# Side-chain swaps in a minibinder against a Vgr OB-fold protein

The starting design was a helical minibinder of 85 residues, set against a bacterial Gp5/Type VI secretion system Vgr protein OB-fold domain-containing protein. All structures and binding outcomes here were computed, not measured.

Target: MSRDDQLFDLVDRVRDRFYGKYRGTVVDVDASTLRIKAKVPAVLGDQASGWCLPCVPYAGKDVGLFLVPDAGAAVWIEFEGGDVSQPIWAGCFWRSGELPADAAPKVRGLVTAAPHQLLFDDDADEVTLEDSGGGKVAFDSNGVTTSRGGKSVAVGDSNVSINDGALEVT

Starting design: GKDEEKAEDIMEYIEESRTSGNPGSFVEEVAPLFKLAANQVYGLDPYDAKEVKANYSKWLNDPEFKKALYDLILTLLKMQEAENQ

Here is the predicted structure of the unmutated complex.
């Protein structure tokens, strides 16, 4: 097969239309655009994709949801119009063992790598916002409590309580 | 090896064709491959065929683009050979 025949055969493969979702693994993140590169083995073998546009539920001038996956994360990749040169990062999934510890069918939440977390726990009837150092704001049947390291301010129905009643304000 | 030699031959053909008397026709035929490599190196988005035609010589003078194009060609050759086993 001549060089020109080989080249045009390869071009025909790239011209193929790739519809639907393909599994990818993040290999790079561009800090200035929040685009990612991913390996998509079913489409590109060992080679990374082009820079993927993020598909997010909210975007626009100076607004949006930005939850870019880290290198190594599992992602769903789509190709705009099936065009392999126009990749889109369309979502993420968990591999075996990757689910956050607090995840459950009746808990909705966001957990980051630090970790920092926001959880809505419908079974416990509780909302929590917590950082990696144990600082916490919790909403539950007792009220709204801000706490860290055994110190607390709780705003309840009948008082504001500091350190579990060491000082109460009515 | 064999796939590397094929990839080198293809790169040589691409270089020869850019100095030919009708490079625009060649660029249109290979634009899909160039678009993919250009996105990999430069993050072009959205791109179109006019951008490939306007830039292909400039891109082929860029060592990073040439390496990306070579690596892409080599990967596609290896995938094609594996499918033919």
């Amino acid at each position: 097969m001549s060089r020109d025949d080989q080249l045009f055969d390869l071009v025909d493969r790239v011209r193929d239309r790739f519809y639907g979702k393909y599994r990818g693994t993040v290999v790079d993140v561009d800090a200035s655009t929040l685009r990612i590169k991913a390996k998509v083995p079913a489409v590109l073998g060992d080679q990374a994709s082009g820079w993927c546009l993020p598909c997010v539920p909210y975007a626009g001038k100076d607004v949006g949801l930005f939850l870019v996956p880290d290198a190594g994360a599992a992602v769903w990749i789509e190709f705009e119009g099936g065009d392999v040169s126009q990749p889109i990062w369309a979502g993420c999934f968990w591999r075996s063992g990757e689910l956050p510890a607090d995840a459950a069918p009746k808990v909705r939440g966001l957990v980051t790598a630090a970790p920092h977390q926001l959880l809505f726990d419908d079974d416990a009837d509780e909302v929590t916002l917590e950082d990696s150092g144990g600082g916490k704001v919790a909403f539950d049947s007792n009220g709204v409590t801000t706490s860290r390291g055994g110190k607390s301010v709780a705003v309840g129905d009948s008082n504001v309580s500091i350190n579990d009643g060491a000082l109460e304000v009515t | 090896g064999k796939d590397e030699e094929k990839a080198e031959d293809i790169m040589e053909y691409i270089e020869e064709s850019r100095t030919s008397g009708n490079p625009g026709s060649f660029v249109e035929e290979v634009a899909p491959l160039f678009k993919l490599a250009a996105n990999q190196v430069y993050g072009l988005d959205p791109y179109d065929a006019k951008e490939v035609k306007a830039n292909y010589s400039k891109w082929l003078n860029d060592p990073e683009f040439k390496k990306a194009l070579y690596d892409l060609i080599l990967t596609l050759l290896k995938m094609q050979e594996a499918e033919n086993q």

Binder helices 1, 2 and 4 gathered around the target's N-terminal helix, covering its hydrophobic Leu7, Phe8, Leu10 and Val11. The end of helix 2 also reached the target loops around Gln47 and Ser85. Below, target residues are labelled as such, and all others are the binder's.

## Step 1: Asp9Leu, Pro32Arg, Asp71Ser

Asp9Leu, Pro32Arg and Asp71Ser sharply decreased predicted affinity. Asp9 had rested against target Arg3 and Pro32 against target Val11, while Asp71 was peripheral. The variant had no reliable pose, but losing an acid beside arginine or adding charge beside valine may have hurt.

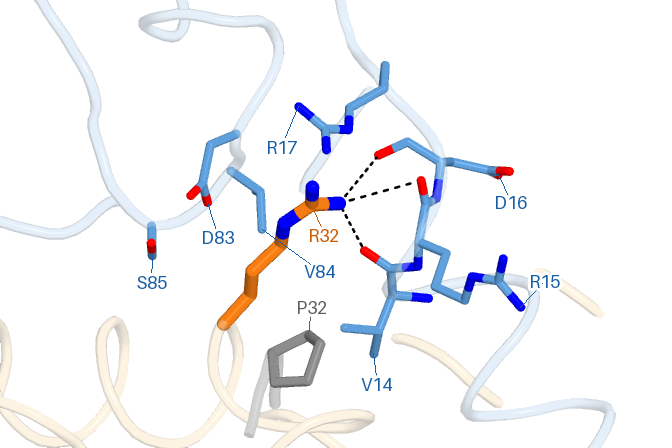
Pro32Arg near target Val14, Arg15 and Asp83, with the old side chain gray, the new one orange and target residues blue. Throughout, dashed lines are the polar contacts of just the one model drawn; the text follows the consensus of the predictions, so the two can differ.

## Step 2: Phe26Ile, Leu33Pro

Predicted affinity decreased steeply with Phe26Ile and Leu33Pro. The original residues had covered target Leu7 and Val11, respectively, and the variant could not be placed with confidence. Proline plausibly disrupted helix 2, although the smaller residue at 26 may also have mattered.

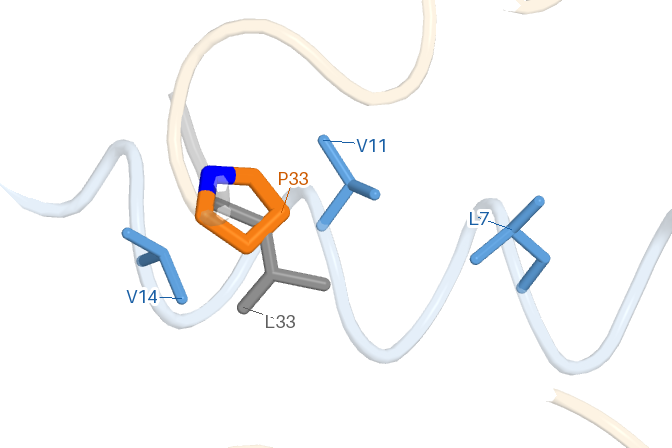
Leu33Pro beside target Leu7, Val11 and Val14.

## Step 3: Lys35Arg, Leu72Lys, Gln80Phe

Together, Lys35Arg, Leu72Lys and Gln80Phe caused a large decrease in predicted affinity. Lys35 had paired with target Asp83, Leu72 had leaned on target Gln47, and Gln80 had hardly reached the target. The new pose was uncertain. Since arginine preserved the charge at 35, the other swaps seemed likelier causes.

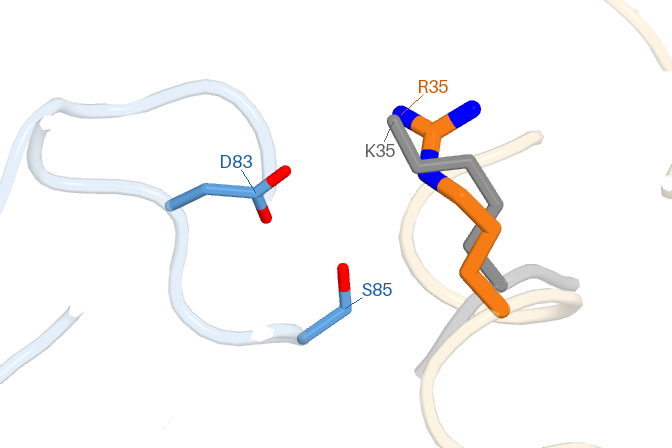
Lys35Arg, overlaid on the earlier pose, with target Asp83 and Ser85.

## Step 4: Tyr47Asn, Asp71Arg

Tyr47Asn and Asp71Arg left predicted affinity about the same, and the starting design remained the running best. Position 47 lost a glancing contact with target Gln86, while Arg71 gained a backbone hydrogen bond to target Gln47. These changes were probably minor or offsetting.

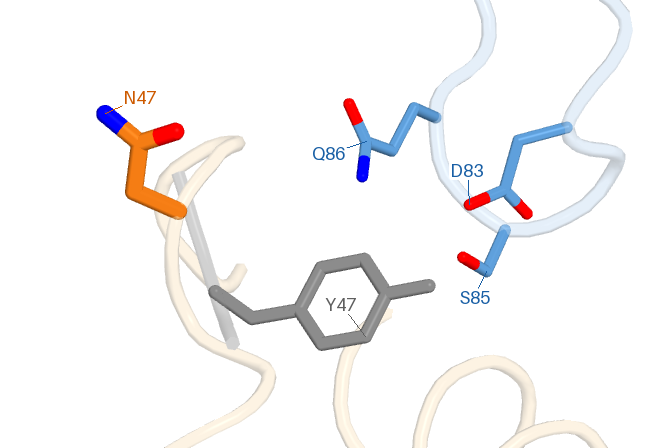
Tyr47Asn with target Asp83, Ser85 and Gln86.

## Step 5: Leu72Lys, Met79Val

With Leu72Lys and Met79Val, predicted affinity decreased greatly. Leu72 had met target Gln47, and Met79 had lain across target Leu44 and Gly45. No dependable pose emerged. A charge at 72 or a shorter, branched residue at 79 could have loosened the packing of helix 4.

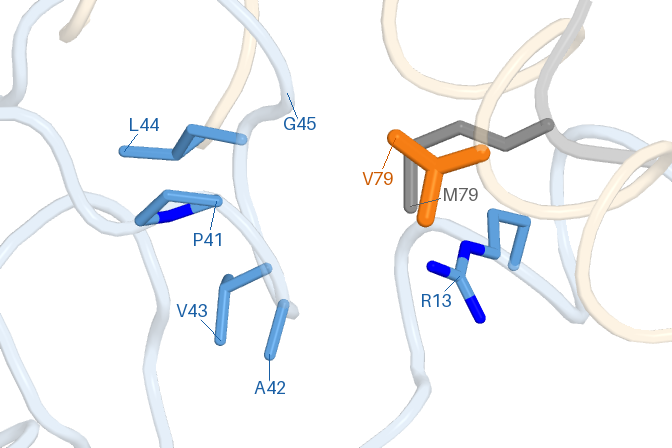
Met79Val near target Val43, Leu44 and Gly45.

## Step 6: Glu12Tyr, Pro32Trp, Leu33Phe

A large decrease in predicted affinity followed Glu12Tyr, Pro32Trp and Leu33Phe. Glu12 had only grazed target Arg3, but Pro32 and Leu33 had both sat against target Val11. Aromatic rings may have crowded that site, though the pose was too uncertain to tell.

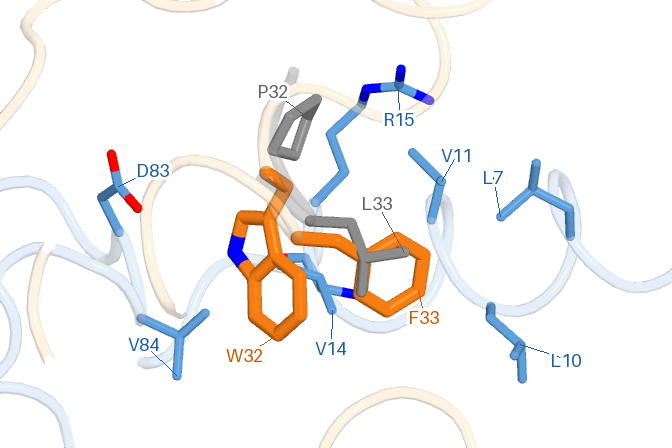
Pro32Trp and Leu33Phe, overlaid on the earlier pose, with target Val11, Val14 and Arg15.

## Step 7: Leu36Ile, Thr75Ser

Leu36Ile and Thr75Ser increased predicted affinity, giving a new running best. Ile36 kept leucine's contacts with target Val84 and Ser85 and added target Val14. Ser75 still touched target Gln47 but now hydrogen-bonded to target Asp46 and the backbone of target Leu44 and Asp46. Nearby, Leu76 reached target Val14 and Met79 reached target Val43. The smaller serine may have let helix 4 settle closer, but neither swap was tested alone.

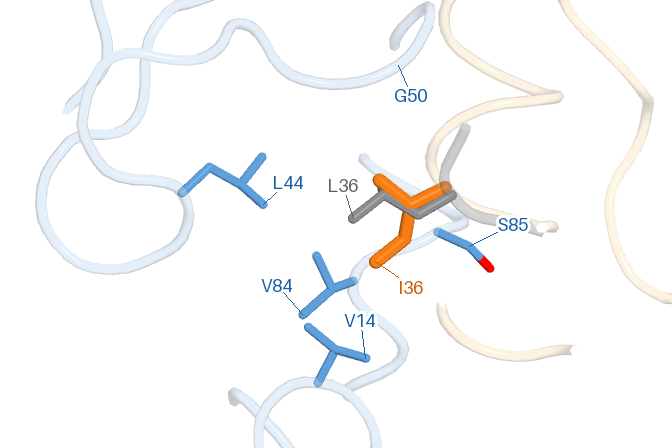
Leu36Ile among target Val14, Val84 and Ser85.

## Step 8: Ile36Asn, Tyr47Lys, Ser75Ile

Predicted affinity decreased sharply under Ile36Asn, Tyr47Lys and Ser75Ile. No pose was trustworthy, but asparagine would put a polar group by target Val14 and Val84, and isoleucine lacks serine's hydroxyl for bonding near target Asp46. Tyr47 had made little contact.

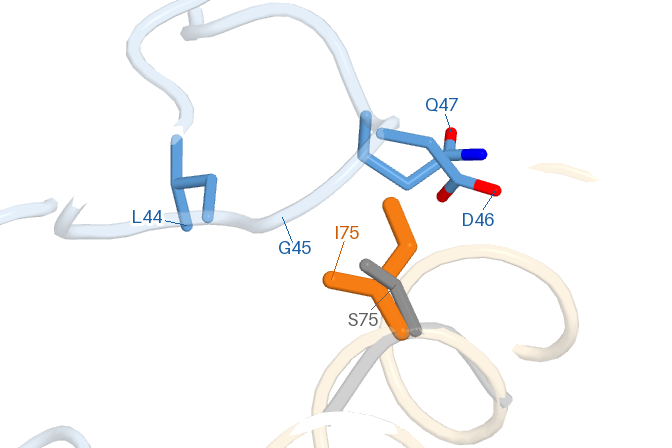
Ser75Ile, overlaid on the earlier pose, with target Leu44 through Gln47.

## Step 9: Phe26Tyr, Leu33Tyr, Asn39Asp, Leu72Lys

Combining Phe26Tyr, Leu33Tyr, Asn39Asp and Leu72Lys greatly decreased predicted affinity. Phe26 and Leu33 had covered the target helix's hydrophobic face, Asn39 had bonded to the backbone of target Trp51 and Ser85, and Leu72 was by now marginal. The variant's placement was unresolved, but buried hydroxyls or the loss of asparagine's hydrogen-bond donor could have been costly.

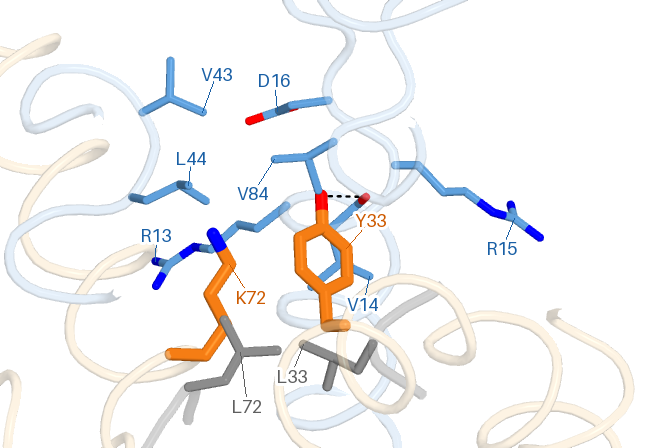
Leu33Tyr and Leu72Lys with target Val14, Leu44 and Val84.

## Step 10: Leu72Val, Ile73Pro, Lys78Val

Leu72Val, Ile73Pro and Lys78Val brought a steep decrease in predicted affinity. Ile73 had contacted target Leu10, whereas the others had only skimmed the target. A proline-induced break in helix 4 was a plausible cause, with no reliable pose to confirm it.

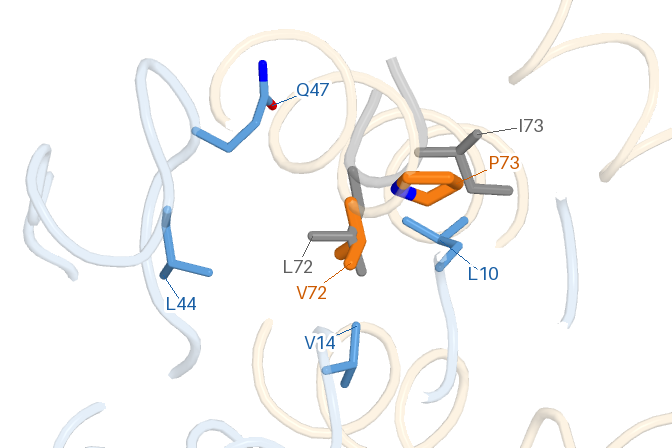
Ile73Pro and Leu72Val with target Leu10, Leu44 and Gln47.

## Step 11: Phe26Ile, Ile36Tyr

After Phe26Ile and Ile36Tyr, predicted affinity decreased markedly. Phe26 had covered target Leu7 and Phe8, and Ile36 had fitted against target Val14, Val84 and Ser85. The new arrangement was unclear, but isoleucine may have underfilled the first site or tyrosine overfilled the second.

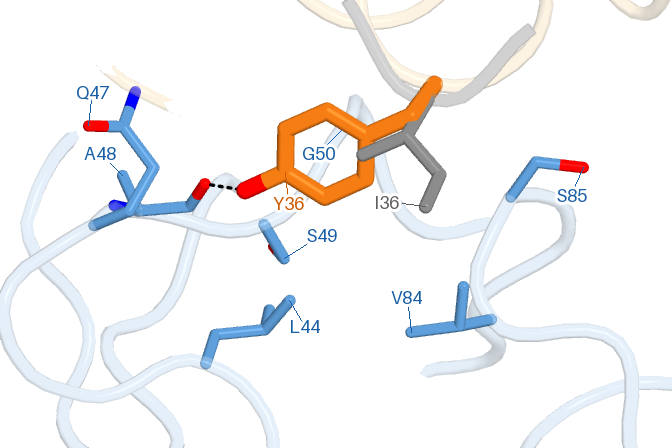
Ile36Tyr near target Gly50, Val84 and Ser85.

## Step 12: Lys6Arg, Val30Leu, Leu76Arg

Lys6Arg, Val30Leu and Leu76Arg decreased predicted affinity by a wide margin. Lys6 had touched target Gln6, Val30 target Leu7, and Leu76 target Leu10 and Val14. The variant found no convincing pose, perhaps because Arg76 brought charge into a hydrophobic contact.

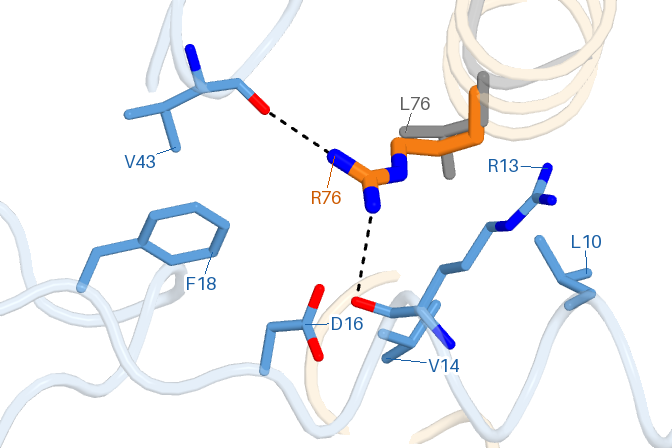
Leu76Arg near target Leu10, Arg13 and Val14.

## Step 13: Gln40Asn, Ser75Gln, Gln80Met

Predicted affinity decreased with Gln40Asn, Ser75Gln and Gln80Met. Asn40 lost contact with target Gly50 but added hydrogen bonds to target Lys37 and Ser49, and Met80 engaged target Asp9, Leu10 and Arg13 more fully. Gln75 lay along the target loop without serine's hydrogen bonds, a loss that may have outweighed those gains.

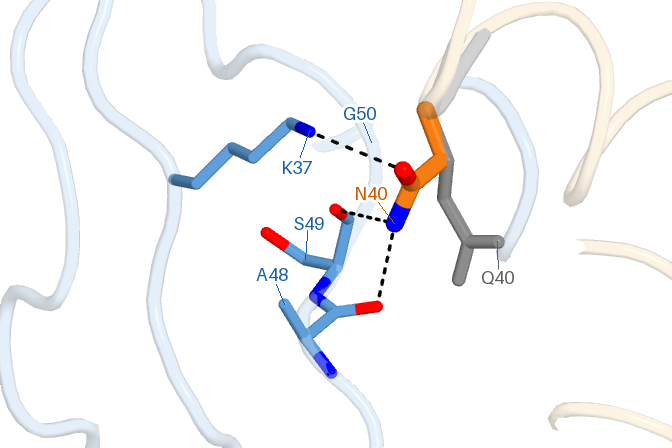
Gln40Asn with target Lys37, Ala48, Ser49 and Gly50.

## Step 14: Glu29Arg, Pro46Ile, Tyr47Arg

Glu29Arg, Pro46Ile and Tyr47Arg increased predicted affinity and were carried forward. Positions 46 and 47 had only brushed target Gln86. Now both hydrogen-bonded to it, Ile46 through its backbone, and Arg47 formed a salt bridge with target Glu80. Arg29 stayed against target Phe8 but lost a backbone bond to target Arg15, so the loop seemed the likelier source of the gain.

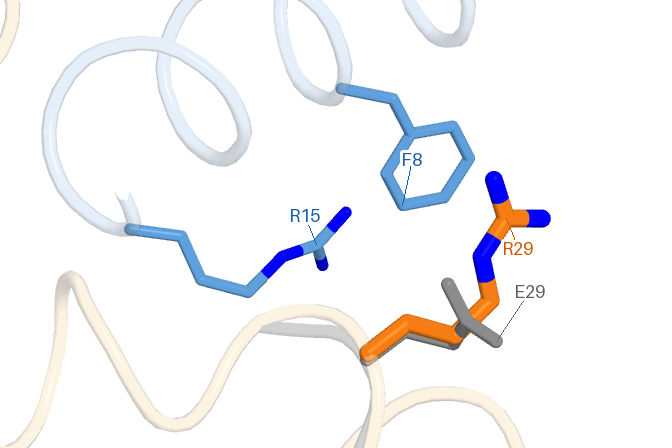
Glu29Arg beside target Phe8 and Arg15.

## Step 15: Lys35Arg, Ala37Val, Ser57Asp, Ile73Leu

With Lys35Arg, Ala37Val, Ser57Asp and Ile73Leu, predicted affinity increased, and all four joined the running best. Arg35 kept the salt bridge to target Asp83 and added a hydrogen bond to target Ser85, a possible benefit of its broader charged group. Positions 37 and 57 stayed off the interface, and Leu73 drew back from target Leu10. Elsewhere, Leu76 gained contact with target Arg13 while Val30 lost target Val11.

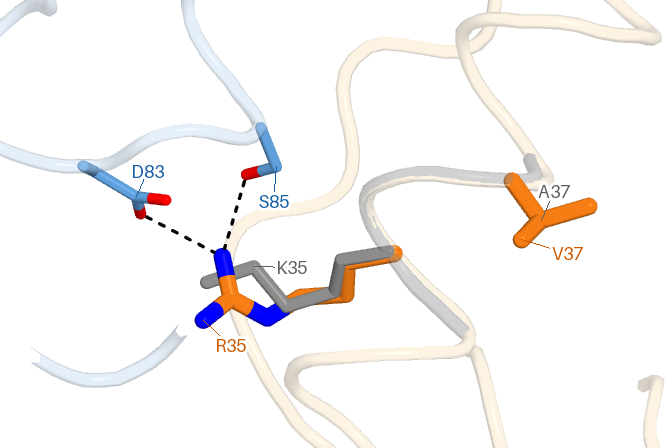
Lys35Arg and Ala37Val with target Asp83 and Ser85.

## Step 16: Arg29Lys, Asp45Glu

Arg29Lys and Asp45Glu made no appreciable difference to predicted affinity and were not kept. Lys29 still met target Phe8, while position 45 traded a hydrogen bond to target Gln86 for a salt bridge with target Arg35. Val30 lost target Phe8 and Leu76 lost target Arg13, possibly cancelling any benefit.

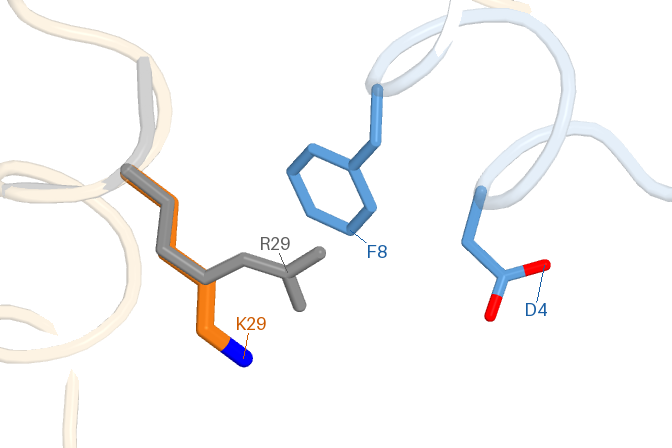
Arg29Lys with target Asp4 and Phe8.

## Step 17: Pro23Leu, Ile36Leu, Glu81Asp

An increase in predicted affinity followed Pro23Leu, Ile36Leu and Glu81Asp, which were retained. The restored Leu36 touched the same residues as isoleucine, and positions 23 and 81 made no lasting target contact. Gly43 gained a backbone bond to target Arg35, while Leu76 lost target Arg13 and Val14. These contacts did not clearly explain the improvement.

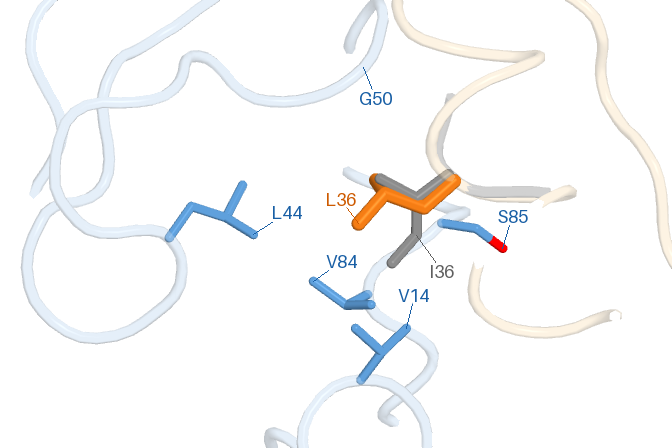
Ile36Leu among target Val14, Val84 and Ser85.

## The final design and what the target favors

Step 17 gave the best design overall, with predicted affinity far above the start and a confidently modelled interface. It carried Pro23Leu, Glu29Arg, Lys35Arg, Ala37Val, Pro46Ile, Tyr47Arg, Ser57Asp, Ile73Leu, Thr75Ser and Glu81Asp.

Final design: GKDEEKAEDIMEYIEESRTSGNLGSFVERVAPLFRLVANQVYGLDIRDAKEVKANYDKWLNDPEFKKALYDLLLSLLKMQDAENQ

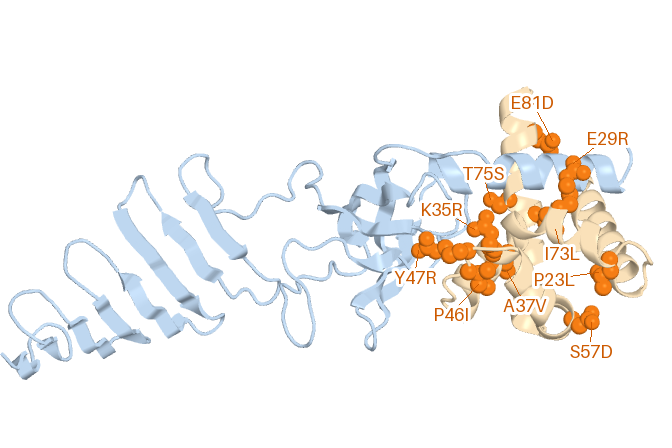
The final complex, with the target pale blue, the binder pale orange and side chains that differ from the start as orange spheres.

The predictions favored a hydrophobic cradle for the target's N-terminal helix, built from Ile10, Tyr13, Ile14, Phe26, Val30, Pro32, Leu33, Leu76 and Leu77. Leucine or isoleucine at 36 and methionine at 79 extended it to neighbouring surfaces. Around it, they favored polar anchors: Asn39 and Gln40 against the target backbone, a small hydroxyl side chain at 75 by target Asp46, and arginines at 35 and 47 facing target Asp83 and Glu80.

Because swaps always came in groups, individual effects remain inferences. With that limit, the predictions argued against new prolines within helices, bulkier aromatics at 32, 33 or 36, positive charge at 72 or 76, replacing Phe26, and large side chains at 75.